# Side-chain replacements in a minibinder against a DUF2249 protein

The target was a DUF2249 domain-containing protein from Xanthomonadaceae.

Target sequence: MAHALTLLRLDLRALAAPEPMERILDCLRTLRRGERLVALTPLYPAPLLPILDQWGFAYRVRDADAGSACIAICHVADRHALEPPQAA

Starting minibinder: SEQERIYKAFAELVENAFDALEAEVEDAVPKYGVAELRTKLKGFKTKIRAQIAGTGGKVSEAFQKKIFRQIFSFFSKVVDTIAAAARAKAAAQ

Modelled complex:
Amino acid sequence: MAHALTLLRLDLRALAAPEPMERILDCLRTLRRGERLVALTPLYPAPLLPILDQWGFAYRVRDADAGSACIAICHVADRHALEPPQAA
Amino acid sequence: SEQERIYKAFAELVENAFDALEAEVEDAVPKYGVAELRTKLKGFKTKIRAQIAGTGGKVSEAFQKKIFRQIFSFFSKVVDTIAAAARAKAAAQ
């Protein structure tokens, strides 16, 4: 087992609302301990964040070009291994 | 009951999402003069609350997904409005 969370990556920047955040929620239904999801979203995912909190996920968000964002998500139990999303 | 707990948790989640939307709107109004977004947000909240109330206290997974899709779509429209106003302000200067 590696020293970091296993990466699952989604590039959602070409999708129109509501698909980007819906796709993230769908992926989180099967996200396991020891995994992290890194998603590129066309918009800063402000209304997603309360859902992540309530569902027991930890996250780090970074603004990126032209109002887009990069969000890294893992189960809260893995929070200490969650690194900031990479710069674009 | 379990149904009541699910309903309450979902209603609280929706209100927290509304707070996130409101924060975006309130940040943008003084910067870009998009005060109409306050009225649009108020109307949107009313529409969503009516849908939740119409369930009679039972919120299926499919219903919750339907509400989330509306919230995410509305947020996109808010951002589009803010971006257009920001562009217009920059062009006027």

All structures and binding changes described here were computed predictions, not laboratory measurements.

## Step 1: S76→I

The replacement S76→I, in binder helix 3, was predicted to be very harmful relative to the starting design. The serine had only grazed target A17 and L43, and with isoleucine the binder could not be placed reliably on the target. There was probably too little room for a larger side chain.

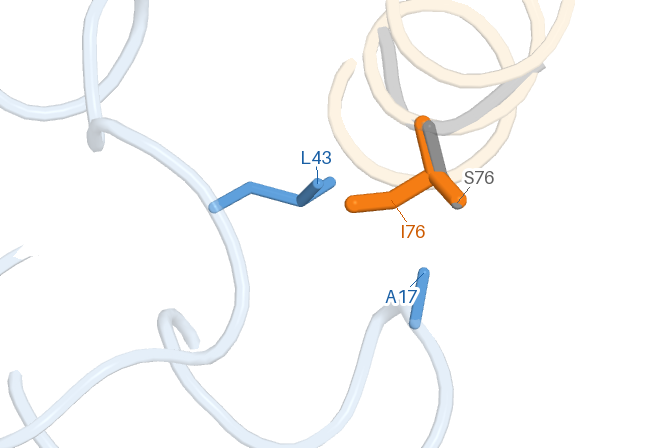
S76→I overlaid on the earlier pose, with the old side chain in gray, the new one in orange and target A17 and L43 in blue. Dashes in these pictures mark polar contacts in a single prediction; only those that persist from model to model count as bonds in the text.

## Step 2: R69→F

Also made in helix 3 of the starting design, R69→F was predicted to be strongly harmful. The arginine had rested against target P18 and E22 and formed salt bridges with E19 and E22. Phenylalanine, which has no charge to offer this acidic patch, kept only the P18 contact. Binder K65 also lost its packing and salt bridge with target E22, and a new contact between binder A20 and target A46 evidently did not compensate.

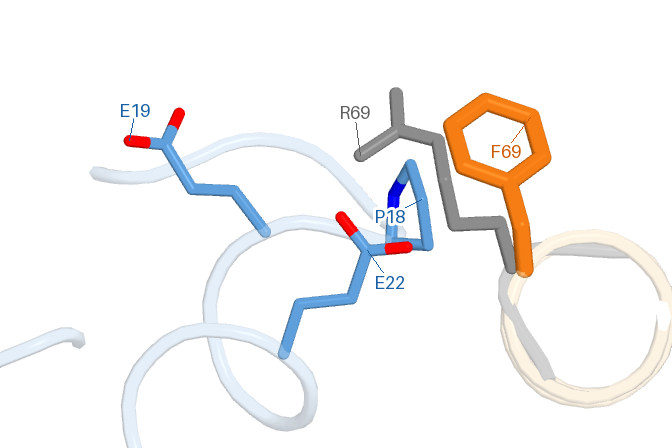
R69→F beside target P18, E19 and E22.

## Step 3: E24→L

In binder helix 1, E24→L was predicted to do great harm. The glutamate had lain against target A46. Leucine might seem a natural partner for alanine, yet the variant gave no dependable model of the complex. The original contact alone did not explain so large a loss.

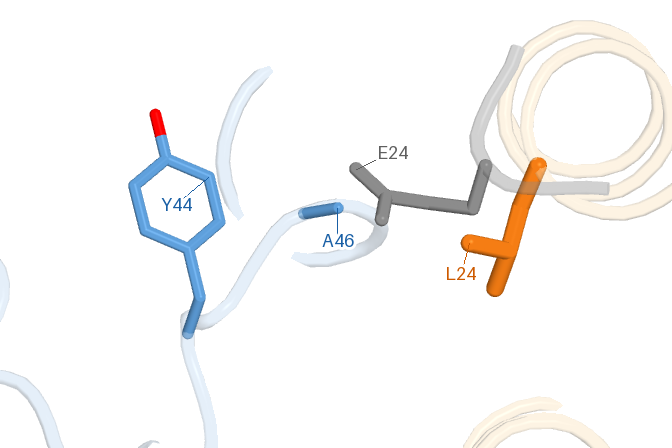
E24→L near target Y44 and A46.

## Step 4: F75→M

The prediction for F75→M, in binder helix 3, was severely harmful. The phenyl ring had covered a largely nonpolar surface formed by target M21, L43, Y44, A46 and P47, whereas the methionine variant had no well-defined binding position. Methionine is hydrophobic too, but its flexible chain may have been a poor substitute for a flat, rigid ring.

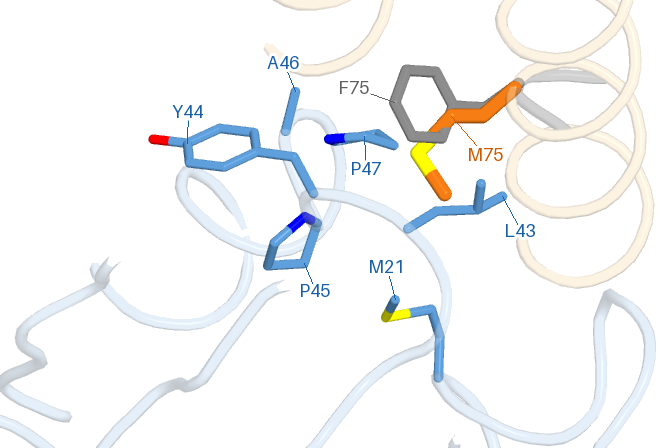
F75→M among target M21, L43, Y44, P45, A46 and P47.

## Step 5: A20→F

A20→F, in binder helix 1, was predicted to be highly harmful. The alanine had made only glancing contact with target A46, P47 and P50, and with phenylalanine the arrangement of the complex became uncertain. Light contact need not mean that a cavity is waiting to be filled, and the ring may have kept the helix from approaching the target.

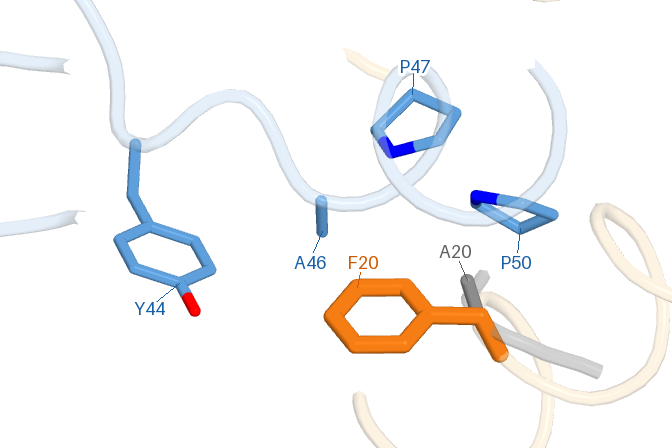
A20→F overlaid on the earlier pose, with target Y44, A46, P47 and P50.

## Step 6: N16→M

One turn earlier in the same helix, N16→M was predicted to be very harmful. The asparagine had leaned on target P50, but no trustworthy complex emerged with methionine. A shorter, polar side chain may have suited this position better, although the contacts offered no firm explanation.

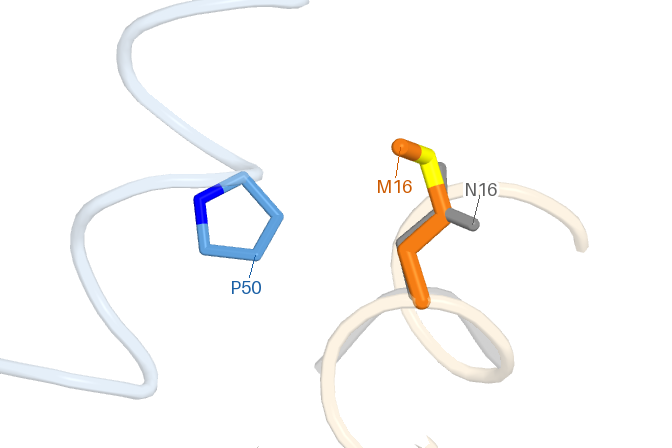
N16→M overlaid on the earlier pose, next to target P50.

## Step 7: E61→K

The charge reversal E61→K, in binder helix 3, was predicted to be harmful, though less so than the preceding replacements. The glutamate had formed a salt bridge with target R29, while lysine found no consistent partner. Losing the attraction between opposite charges was the likely cost.

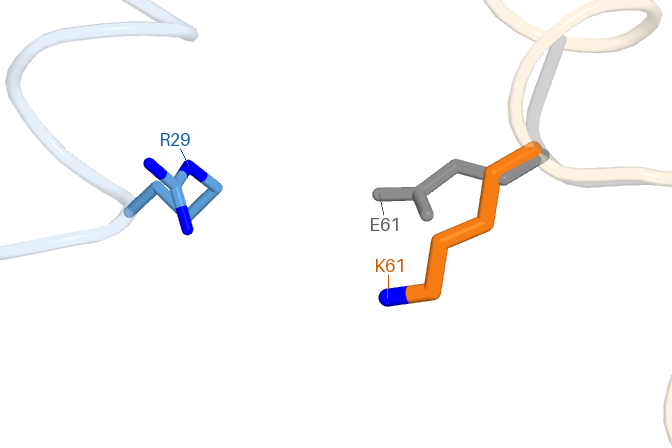
E61→K near target R29.

## Step 8: F72→L

F72→L, in binder helix 3, was predicted to be severely harmful. The phenylalanine had sat among target P18, M21, L25, P47 and I51, linking separate stretches of the target chain. With leucine, the binder's placement was unreliable. The smaller side chain preserved hydrophobic character but probably could not span the same surface.

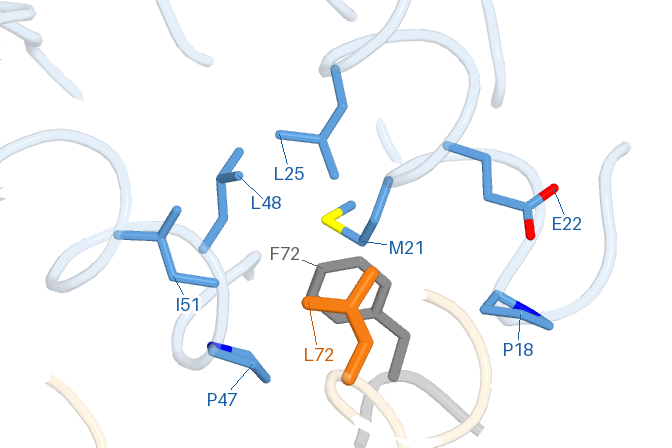
F72→L amid target P18, M21, E22, L25, P47, L48 and I51.

## Step 9: S76→M

Back at binder position 76, S76→M was predicted to be very harmful. The serine's faint contacts with target A17 and L43 gave way to a complex too uncertain to interpret. Since both flexible methionine and branched isoleucine fared badly, added bulk or loss of the hydroxyl seemed a likelier cause than any particular shape.

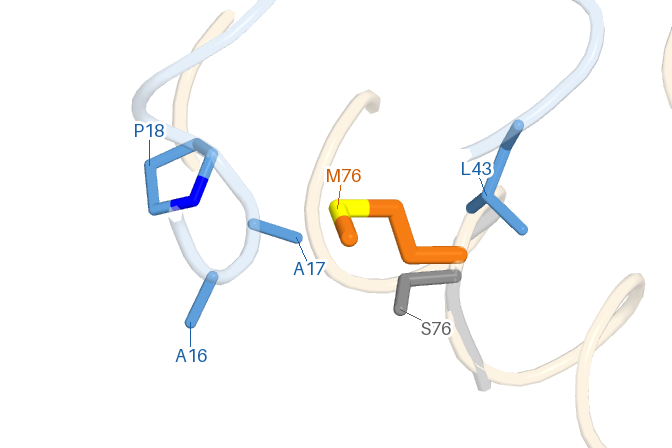
S76→M overlaid on the earlier pose, with target A16, A17, P18 and L43.

## Step 10: R69→M

In helix 3 of the starting design, R69→M was predicted to be strongly harmful. Methionine preserved the packing against target P18 and E22 but could not form the salt bridges to E19 and E22. Binder F75 also lost contact with target M21. In this sequence, packing at position 69 was apparently insufficient without the charge.

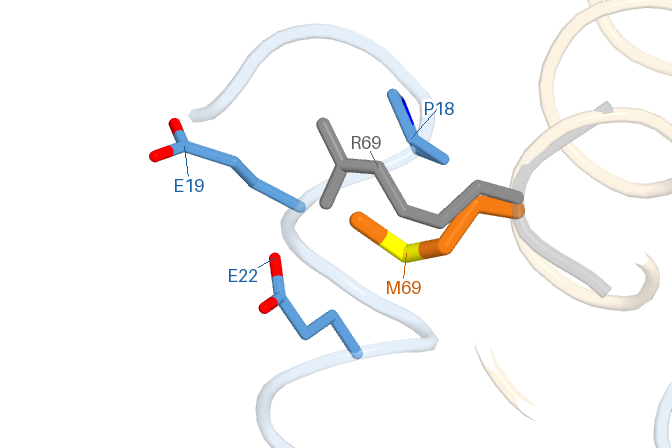
R69→M beside target P18, E19 and E22.

## Step 11: F72→I

A large harmful effect was predicted for F72→I, in binder helix 3. The ring had nestled against target P18, M21, L25, P47 and I51, and isoleucine, like leucine, left no credible bound arrangement. Together these results suggested that the site needed the breadth of phenylalanine. The starting sequence was still the best design so far.

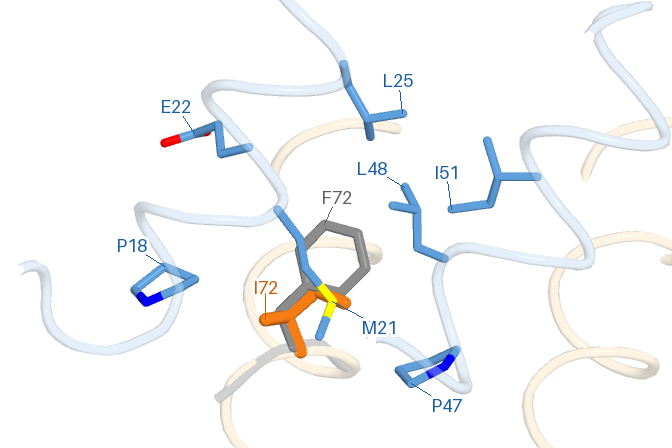
F72→I overlaid on the earlier pose, amid target P18, M21, E22, L25, P47, L48 and I51.

## Step 12: V79→Q

Farther along binder helix 3, V79→Q was predicted to be helpful. Valine and glutamine both rested against target L43, so the contacts did not explain the gain. Possibly glutamine's methylene groups maintained the packing while its amide suited a partly exposed position. The variant became the best design so far, and Q79 was carried forward.

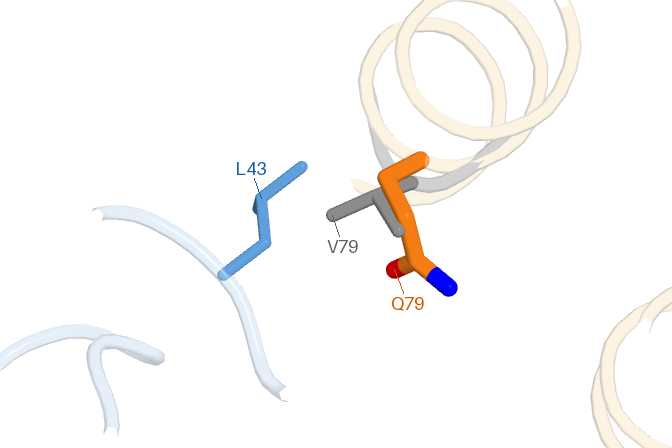
V79→Q next to target L43.

## Step 13: F75→H

Made in helix 3 of the Q79 design, F75→H was predicted to be helpful. Phenylalanine had touched target M21, L43, Y44, A46 and P47, while histidine reached only L43 and P47. Elsewhere, however, binder A20 and E24 gained contact with target A46 relative to the Q79 design, and binder F72 gained target L48 while losing E22.

Unlike the methionine tried earlier, histidine retained a flat ring, and its smaller size may have let neighboring binder residues settle closer to the target. The comparison was imperfect, because methionine had been tried without Q79. The best design so far now carried F75→H + V79→Q.

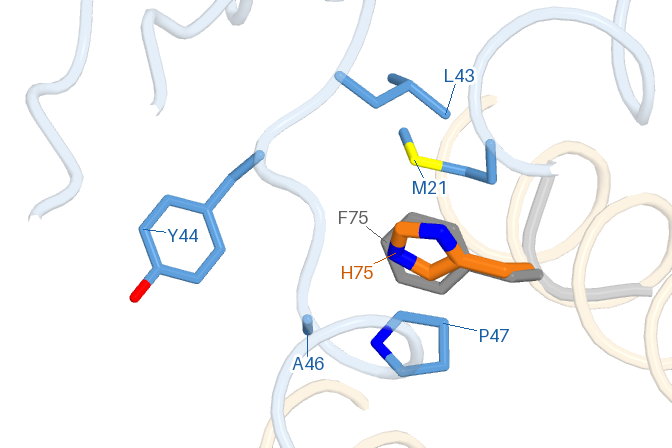
F75→H among target M21, L43, Y44, A46 and P47.

## Step 14: L21→Y

Compared with that design, L21→Y in binder helix 1 was predicted to be highly harmful. Tyrosine met target P47 just as leucine had, but binder A20 and E24 lost contact with target A46, and binder I71 lost target P47. The bulkier side chain may have preserved its own contact while propping the surrounding surfaces apart.

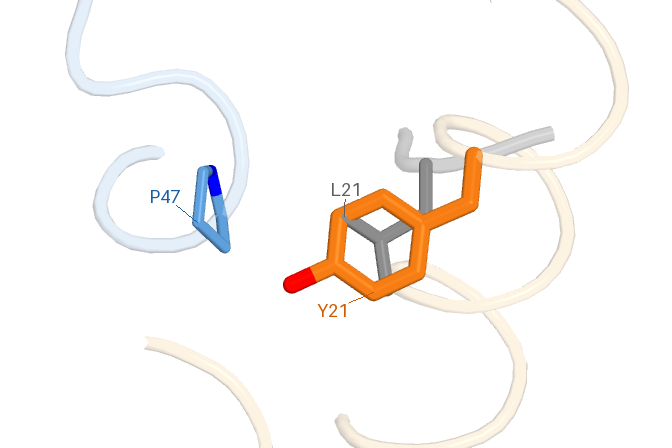
L21→Y beside target P47.

## Step 15: F72→M

F72→M, in binder helix 3, was predicted to be very harmful. Methionine still reached target P18, M21, P47 and L48, but not L25 or I51. Binder F68 also lost target L25, and the salt bridges from binder E61 to target R29 and from binder R69 to target E19 disappeared. The phenyl ring thus seemed to position much of the helix, a role that none of the nonaromatic substitutes filled, and F72 was retained.

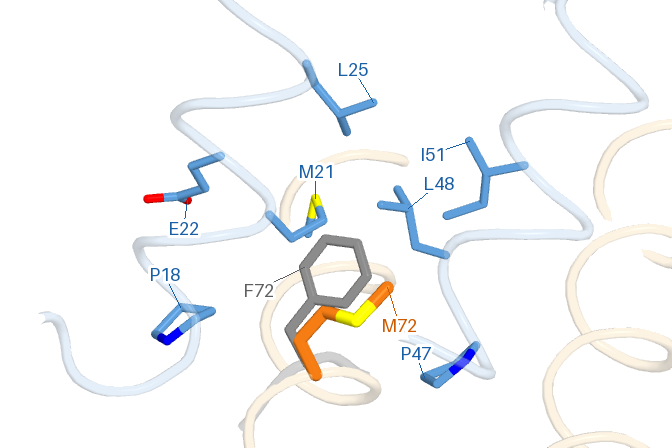
F72→M amid target P18, M21, E22, L25, P47, L48 and I51.

## Step 16: F68→Y

One turn earlier in helix 3, F68→Y was predicted to be harmless, leaving the design about level with the best design so far. Either ring lay against target L25, I51 and W55, which suggested that there was room for the added hydroxyl. Binder K65 came close to the similarly charged target R29, with no evident net cost. The replacement was not carried forward.

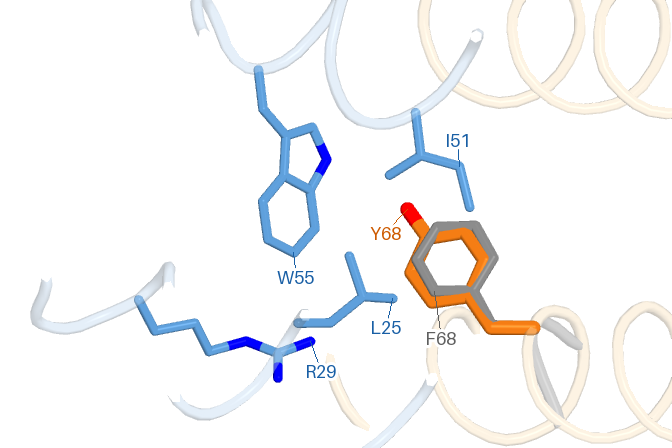
F68→Y with target L25, R29, I51 and W55.

## Step 17: R69→M

Repeated in the binder carrying H75 and Q79, R69→M was predicted to be harmless, with essentially no change, and was not kept. As before, methionine maintained contact with target P18 and E22 and gave up the salt bridges to E19 and E22. The same replacement had been very costly in step 10, so an improved fit elsewhere may have made the interface less dependent on this charge.

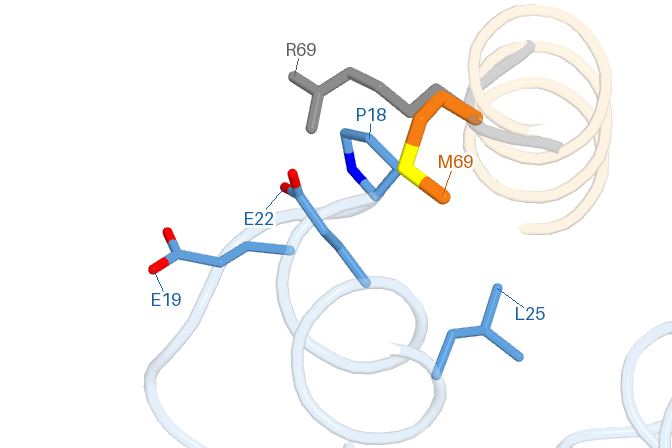
R69→M near target P18, E19, E22 and L25.

## The resulting design: F75→H + V79→Q

The best design overall carried F75→H + V79→Q. It was predicted to be far better than the starting design, and its interface was modelled with confidence.

Final sequence: SEQERIYKAFAELVENAFDALEAEVEDAVPKYGVAELRTKLKGFKTKIRAQIAGTGGKVSEAFQKKIFRQIFSFHSKVQDTIAAAARAKAAAQ

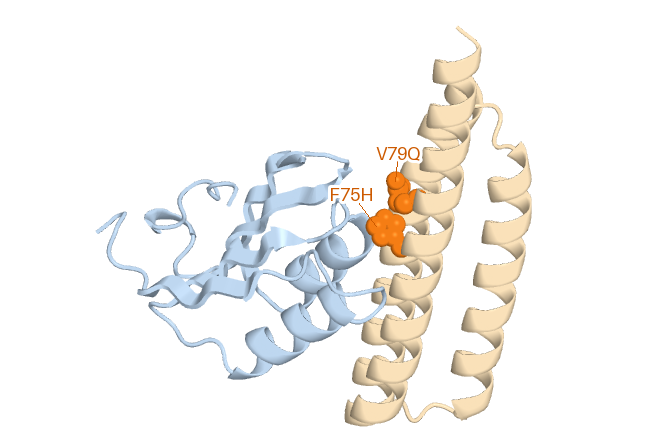
The whole final complex, with the target in pale blue, the binder in pale orange and the side chains from F75→H + V79→Q as orange spheres.

## What the predictions favored

The predictions favored an aromatic core on binder helix 3. F72 spanned target P18, M21, L25, P47, L48 and I51, and leucine, isoleucine and methionine were all very poor substitutes. Binder position 68 accepted phenylalanine or tyrosine against target L25, I51 and W55. Near target L43, the preferred binder residues were more polar, with glutamine at 79 and, alongside it, the compact ring of histidine at 75.

Around this core, complementary charges were favored: binder E61 opposite target R29, and binder R69 opposite target E19 and E22. The arginine mattered greatly in the starting design but could give way to methionine once H75 and Q79 were present.

On binder helix 1, the original N16, A20, L21 and E24 were preferred along target A46, P47 and P50. Binder L13 against target I51 and Q54, and a backbone hydrogen bond from binder A9 to target Q54, completed that face, although neither position was varied.

The changes to avoid, according to the predictions, were losing the ring at binder position 72 or 75, reversing the charge at 61, placing bulky aromatics at 20 or 21, and exchanging the polar residues at 16, 24 or 76 for hydrophobic ones.